Target, a neocarzinostatin family protein from Lentzea (possibly a single domain of it): MLTTITAAAAALSALSPALPVDHRTVEMDGTSFHLTLATPTATITPGRPVTIAGHGYNPAQGIFVALCVVPEGVTPGKPATYTSRPTPCLGTRGSGGVSHRVANGATGEHTSPYGPGGSFVVDLTLQPKISDGVECDVNVKCAVVTRADFTATDERRLDLYVPVHFRQK

Starting binder, a 70-residue minibinder: QQEEEIEEELLTLELLQNLYRAMMALGDSSSSSSSRRRRKYTKKERREMKKMFMKQMRRPQKRLRRLLRQ

The two are predicted to dock like this:
Amino acid sequence: MLTTITAAAAALSALSPALPVDHRTVEMDGTSFHLTLATPTATITPGRPVTIAGHGYNPAQGIFVALCVVPEGVTPGKPATYTSRPTPCLGTRGSGGVSHRVANGATGEHTSPYGPGGSFVVDLTLQPKISDGVECDVNVKCAVVTRADFTATDERRLDLYVPVHFRQK
Amino acid sequence: QQEEEIEEELLTLELLQNLYRAMMALGDSSSSSSSRRRRKYTKKERREMKKMFMKQMRRPQKRLRRLLRQ
């Protein structure tokens, strides 16, 4: 008999409207990971740092935290639809302050290890123009995402999406 | 403007407090310690979690203080 307590706790978290969040439960190498990605607000002020936090990730697999286009066919909040790589992303190589890598045992600019419980807290400074012709709130939908880093580019189980919009000036 | 920036920093502090609470609940042995996929956090691990939380709070607190002085 599967417990409904776990489902009820996840549903209660989903019904907490204070923070933009995505949740996902995945199995990796026989272990369940209950991924959470959150931002303080879905409305981003361009040029101001925004704090992005997560927990429950697999410490054995590095990730990127970035602003990316939501692929067609992906519906944030519905992980069964997370079958396409989130791309393009702002700062495609972990540029200073616009994207960040979380990975244990790795070094590099804008790289940090996981905290306890597969957690992270990073600040990003974002803007809506991803590249020429690709702009959030204009012709594409964007989210703050996680995705597996370059050590597992085809791994989709760590994709999470927190949809965001940019504050008008 | 300034009111929006103040609200953003307050929401950031709330996010970090909620992260800390979630992490500490996962380490609590009361309800989830019997799960074979979960374990108690050691004293050292709990100390590191608290240190991480306090470190992460510094930047939004500093930004908030600056905004309130204006």

The site combines a largely uncharged surface with a charged edge. In the starting model, the binder's first helix lies across target Leu19, Ala38, Thr39, Pro40, Thr51, Ala53 and His55, and its glutamates face target Arg48 and Arg167. The second helix reaches target Pro116, Val121 and Asp123. All structures here are computed, and each binding outcome is a prediction from a modelled interface, not a measurement.

## Step 1: E9D

Binding is examined for the E9D variant, and the prediction is parity with the running best, the starting design. Binder Glu9 forms a salt bridge with target Arg48. Aspartate, one methylene shorter, keeps that bridge as the binder settles into a different position. Either acid appears to serve, and Glu9 stays.

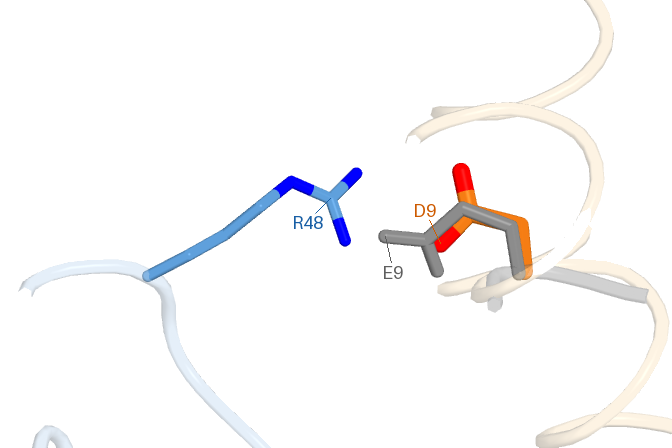
E9D beside target Arg48, with the old side chain in gray, the new one in orange and target residues in blue. The close-ups each come from a single predicted structure, whose polar contacts are dashed; the description keeps to bonds found in a majority of the models.

## Step 2: L15I

With L15I in place, predicted binding falls sharply. Binder Leu15, in the first helix, rests against target Leu19, Ala38, Thr39, Pro40, Thr51 and Ala53. Isoleucine loses Ala38, Thr51 and Ala53, and the binder moves. The two side chains are equally large, but isoleucine branches next to the backbone, which probably leaves it the wrong shape to cover this patch. Leu15 is kept.

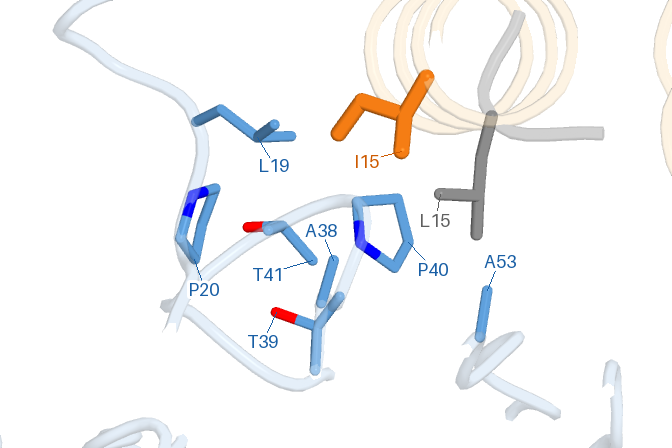
L15I among target Leu19, Ala38, Thr39, Pro40 and Ala53.

## Step 3: E5Q

If the binder is edited by E5Q, it is expected to bind about as strongly. Binder Glu5 both leans on target Arg48 and pairs with its charge. Glutamine keeps the touch but gives up the salt bridge. That bridge seems dispensable, perhaps because binder Glu8 and Glu9 already engage the same arginine. The running best is unchanged.

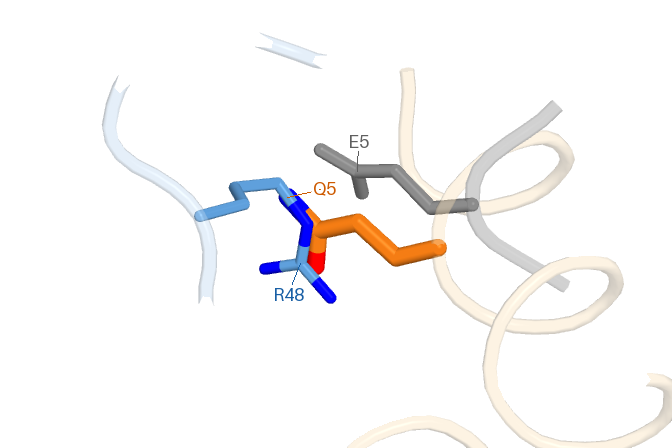
E5Q next to target Arg48.

## Step 4: E4G

The forecast is that E4G leaves binding about the same. Binder Glu4, near the start of the first helix, lies against target Arg167 and forms a salt bridge with it. Glycine makes no lasting contact, and the binder repositions. An ion pair at the rim may be worth little when water can satisfy both charges. The substitution is not adopted.

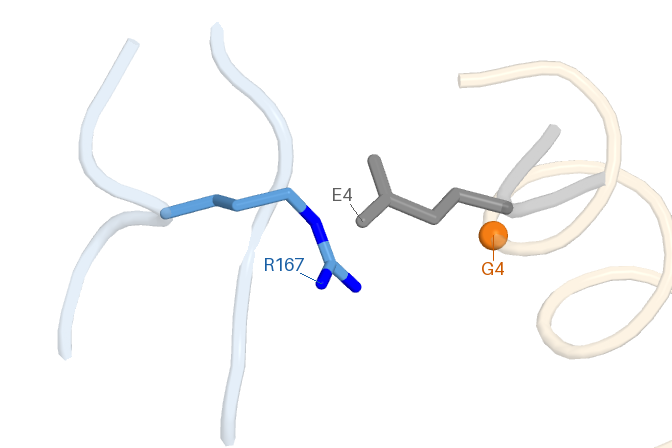
E4G next to target Arg167.

## Step 5: R63N

For the binder carrying R63N, the modelled association is on par with the running best. Binder Arg63, in the second helix, bridges to target Asp123 but also sits near the like charge of target Arg48. Asparagine does neither, so the lost attraction and the relieved repulsion may roughly cancel. Arg63 stays.

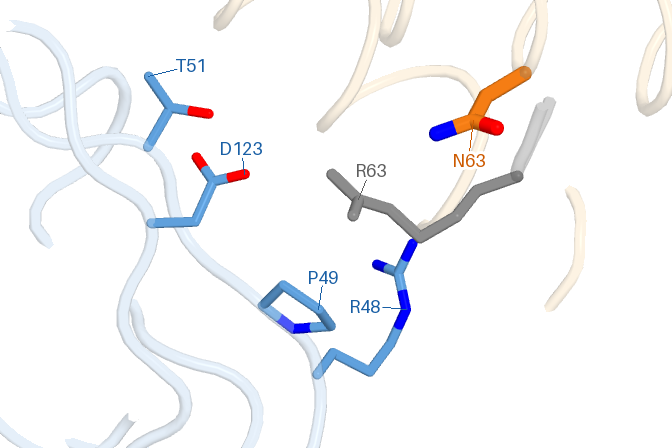
R63N with target Arg48, Pro49, Thr51 and Asp123.

## Step 6: M52R

The M52R variant gives a predicted gain over the running best. Binder Met52, in the second helix, lies against target Pro116, and arginine does the same. Elsewhere, binder Glu5 loses its salt bridge to target Arg48. These contacts do not account for the gain, although arginine's long stem and polar tip could suit an exposed loop. M52R is carried forward.

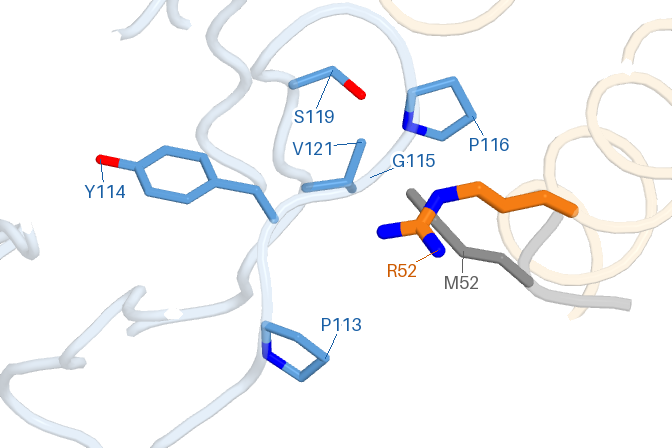
M52R beside the target loop from Pro113 to Pro116, with Ser119 and Val121.

## Step 7: E8R

With E8R in place, computed binding drops steeply. Binder Glu8 hydrogen-bonds to target Thr45 and forms salt bridges with target Arg48 and Arg167. Arginine forfeits all of this and puts a positive charge near Arg48. Binder Glu9 also loses its bridge to Arg48 and binder Leu15 leaves target Pro40, while binder Glu5 regains its bridge. Reversing the charge at such a well-connected position is the likely cause, and Glu8 is retained.

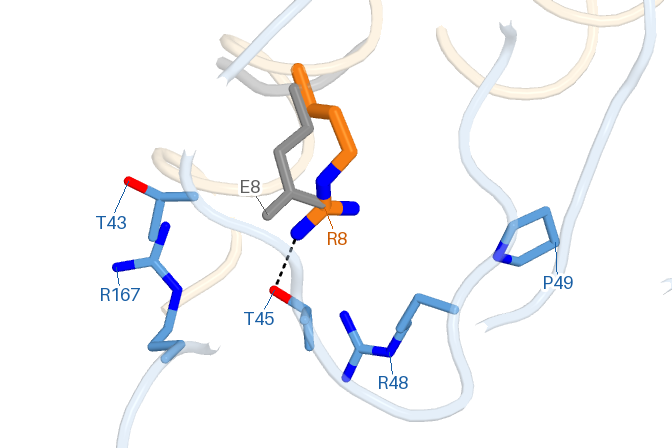
E8R with target Thr45, Arg48 and Arg167.

## Step 8: L19M

Edited by L19M, the binder is predicted to hold the target about as strongly. Binder Leu19, one helical turn beyond Leu15, touches target His55. Methionine touches target Ala53 instead. A flexible nonpolar side chain of similar size apparently trades one contact for a comparable one. Leu19 remains.

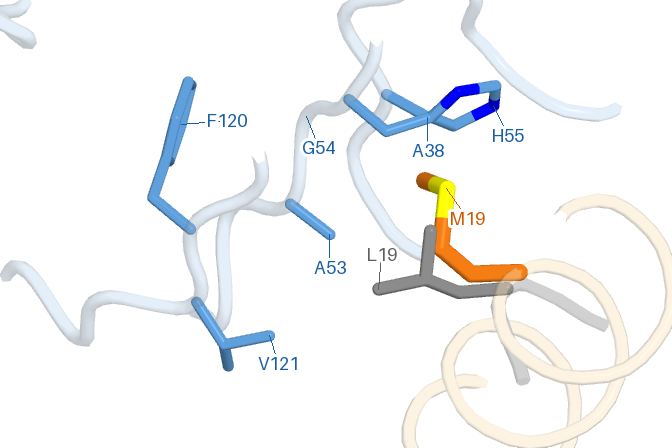
L19M near target Ala38, Ala53, His55 and Val121.

## Step 9: L11Q

The prediction is that L11Q weakens binding. Binder Leu11 sits against target Pro40. Glutamine still reaches the proline, and binder Glu5 gains a backbone hydrogen bond with target Arg48. A polar amide is probably a poorer partner than leucine for the nonpolar ring, even though the contact survives. Leu11 is kept.

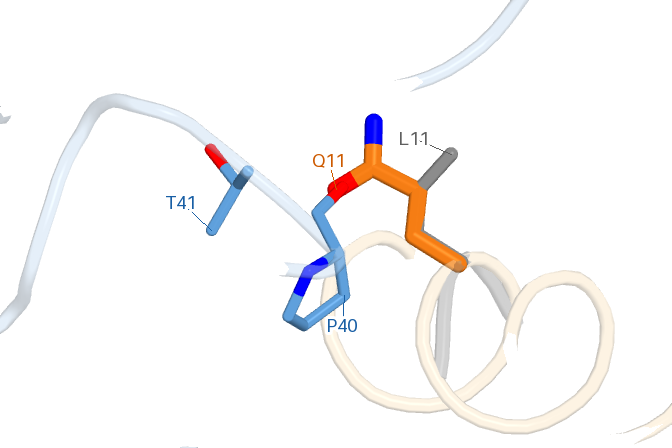
L11Q beside target Pro40 and Thr41.

## Step 10: L11I

For the binder carrying L11I, the computed association is disfavored relative to the running best. Isoleucine also meets target Pro40, but the binder shifts. Binder Glu8 loses its hydrogen bond to target Thr45, binder Leu15 leaves target Pro40, and binder Met23 leaves target Ser119. New contacts from binder Glu5 and Glu9 to target Arg48, and from binder Glu8 to target Thr41, do not compensate. Leucine's shape seems to matter along with its nonpolar character, and it stays.

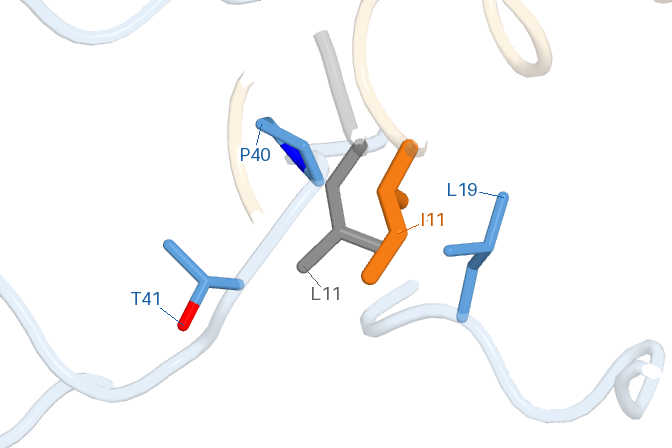
L11I with target Leu19, Pro40 and Thr41.

## Step 11: R21D

For the R21D variant, the modelled result is a large loss relative to the running best. Neither arginine nor aspartate at binder position 21 holds a stable contact with the target, so the contacts offer no explanation. Aspartate is a poor helix former and may unsettle the first helix, or its negative charge may be unwelcome here. Arg21 is retained.

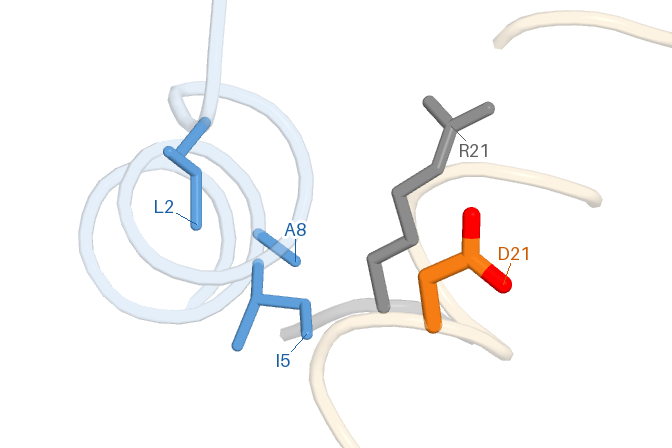
R21D with target Leu2, Ile5 and Ala8.

## Step 12: R63I

With R63I in place, predicted binding falls. In the running best, binder Arg63 lies near target Arg48 and no longer bridges to target Asp123. Isoleucine removes the repulsion but engages nothing, and the binder moves. The salt bridge to Arg48 passes from binder Glu9 to Glu5, and binder Arg59 gains a hydrogen bond to target Thr51. Asparagine was tolerated before M52R, so the trouble may lie with a branched, nonpolar residue here more than with losing arginine. Arg63 stays.

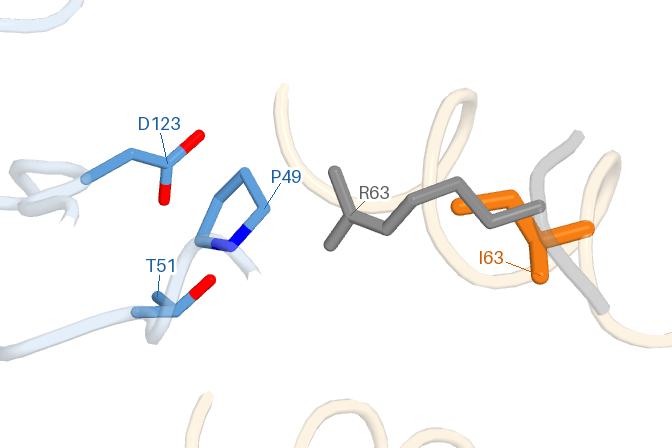
R63I with target Pro49, Thr51 and Asp123.

## Step 13: L19P

If the binder is edited by L19P, it is expected to bind far less strongly. Binder Leu19 touches target His55, whereas the proline variant cannot be placed reliably on the target at all. Proline lacks the backbone amide hydrogen that a helix needs, and probably distorts the first helix within its binding face. The substitution is dropped.

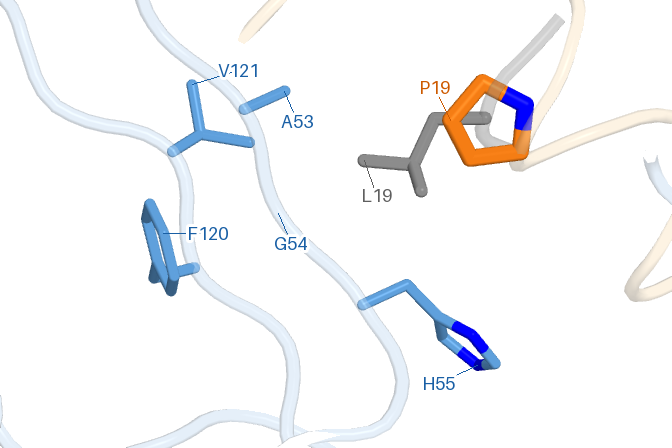
L19P laid onto the earlier design's pose, near target Ala53, His55 and Val121.

## Step 14: R21Q

The expectation is that R21Q leaves binding essentially unchanged. Like arginine, glutamine at binder position 21 has no persistent partner on the target. The positive charge therefore seems unnecessary, and the loss with R21D more likely reflects aspartate's own charge or helix preference. The running best keeps Arg21.

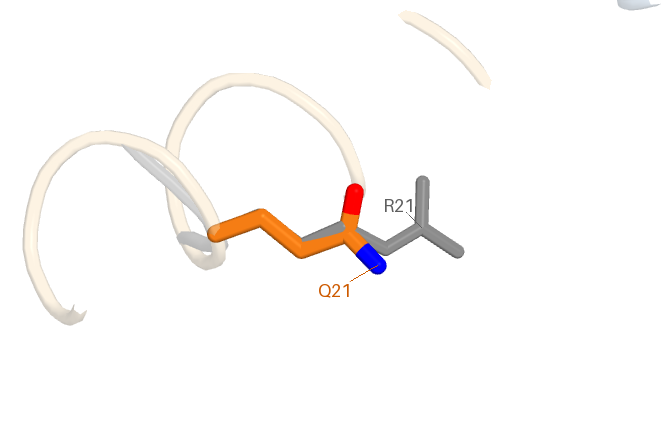
R21Q with the old binder laid onto the new pose and no target residue close enough to be drawn.

## Step 15: L19R

For the binder carrying L19R, the predicted association is strongly disfavored relative to the running best. Leucine's contact with target His55 gives way to a complex whose arrangement is too uncertain to read. Arginine suits helices, so the likelier problem is a bulky, charged group facing the largely uncharged surface around target Ala53 and His55. This fits the tolerance for methionine. Leu19 stays.

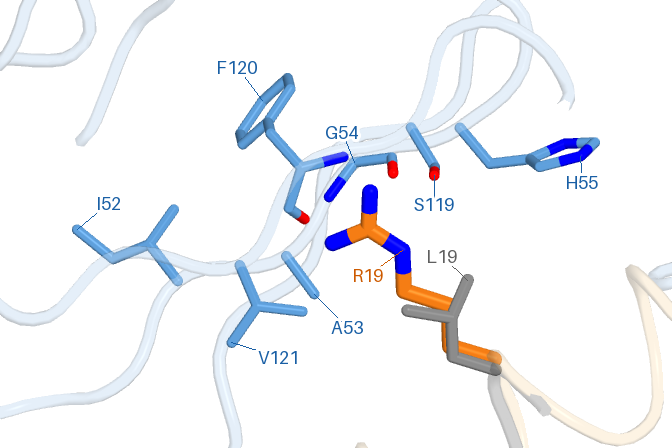
L19R laid onto the earlier design's pose, near target Ala53, His55, Ser119 and Val121.

## Step 16: R59H

The R59H variant gives a computed loss relative to the running best. Binder Arg59, in the second helix, forms a salt bridge with target Asp123. Histidine makes no durable contact, and the binder's placement changes. Being shorter and mostly neutral, it probably cannot replace that pairing. Arg59 is kept.

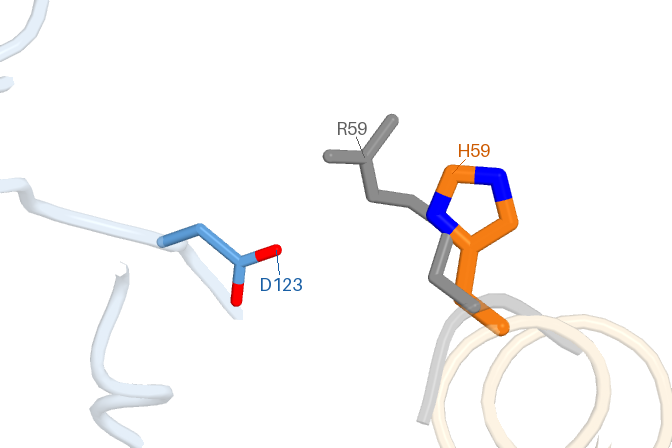
R59H next to target Asp123.

## Step 17: L15F

With L15F in place, predicted binding rises. In the running best, binder Leu15 touches target Leu19, Thr39, Pro40 and Ala53. Phenylalanine keeps these and recovers target Ala38 and Thr51, suggesting that a broad ring fills the patch better than either leucine or isoleucine.

The binder also resettles. Its loop residue Tyr41 now hydrogen-bonds to target His55 and touches target Gly117, and binder Glu45 meets target Pro116. Binder Thr12, Leu19 and Met23 leave target Thr51, His55 and Pro116, respectively. The gain may owe something to this rearrangement as well as to the ring. L15F is carried forward.

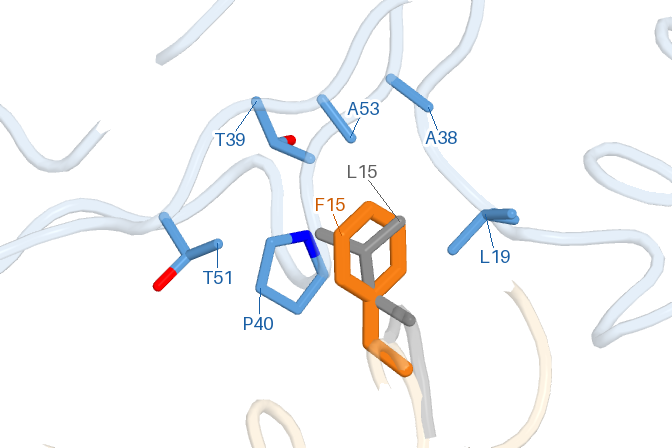
L15F among target Leu19, Ala38, Thr39, Pro40, Thr51 and Ala53.

## Step 18: M24Q

Edited by M24Q, the binder is expected to bind about as strongly. Binder position 24, in the first helix, makes no sustained contact with the target as methionine or glutamine. Both residues are comfortable in a helix, which plausibly explains the indifference. Met24 remains.

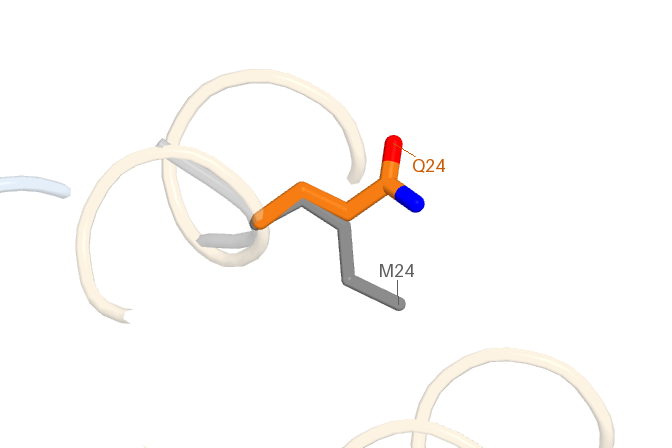
M24Q, with no target residue close enough to be drawn.

## Step 19: E5A

The forecast is that E5A leaves binding level. Binder Glu5 now touches target Arg48 without a salt bridge, and alanine preserves the touch. Together with E5Q, this suggests that the position needs neither charge nor length. The substitution is not adopted.

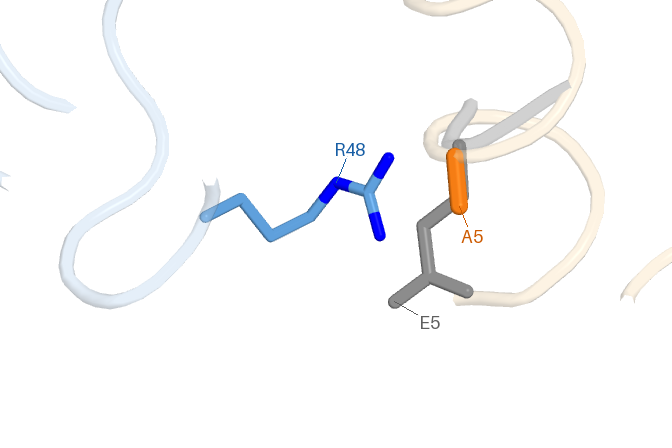
E5A next to target Arg48.

## The resulting design

The best design overall carries M52R and L15F: QQEEEIEEELLTLEFLQNLYRAMMALGDSSSSSSSRRRRKYTKKERREMKKRFMKQMRRPQKRLRRLLRQ

It is predicted to bind far better than the starting design, and its interface is modelled with confidence.

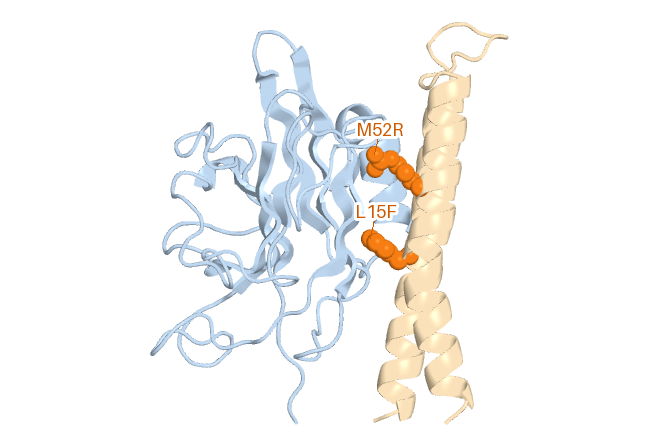
The whole final complex, with the target in pale blue, the binder in pale orange and the side chains that differ from the start as orange spheres.

## What this target wants

The predictions favor a nonpolar stripe along the binder's first helix. Position 15 does best with phenylalanine, spread across the target patch around Ala38, Pro40 and Ala53. Position 11 prefers leucine to glutamine or isoleucine, and position 19 accepts leucine or methionine. Both were tested before L15F; in the final model, binder Leu11 has no steady contact and binder Leu19 meets target Leu12.

At the charged edge, the predictions favor glutamate at binder position 8, linking target Thr45, Arg48 and Arg167. Either acid serves at binder position 9, while positions 4 and 5 can each give up their charge.

On the second helix, arginine is favored at binder position 52. In the final model it lies against target Gly115 and hydrogen-bonds to the backbone of target Tyr114, while binder Tyr41, Glu45, Glu48 and Met49 gather around target Pro116. Arginine is also preferred to histidine at binder position 59, though its bridge to target Asp123 is absent from the final model.

The predictions disfavor isoleucine at binder positions 11, 15 and 63, arginine at 8 and 19, and proline at 19. They also disfavor aspartate at 21, even though that position has no steady contact with the target.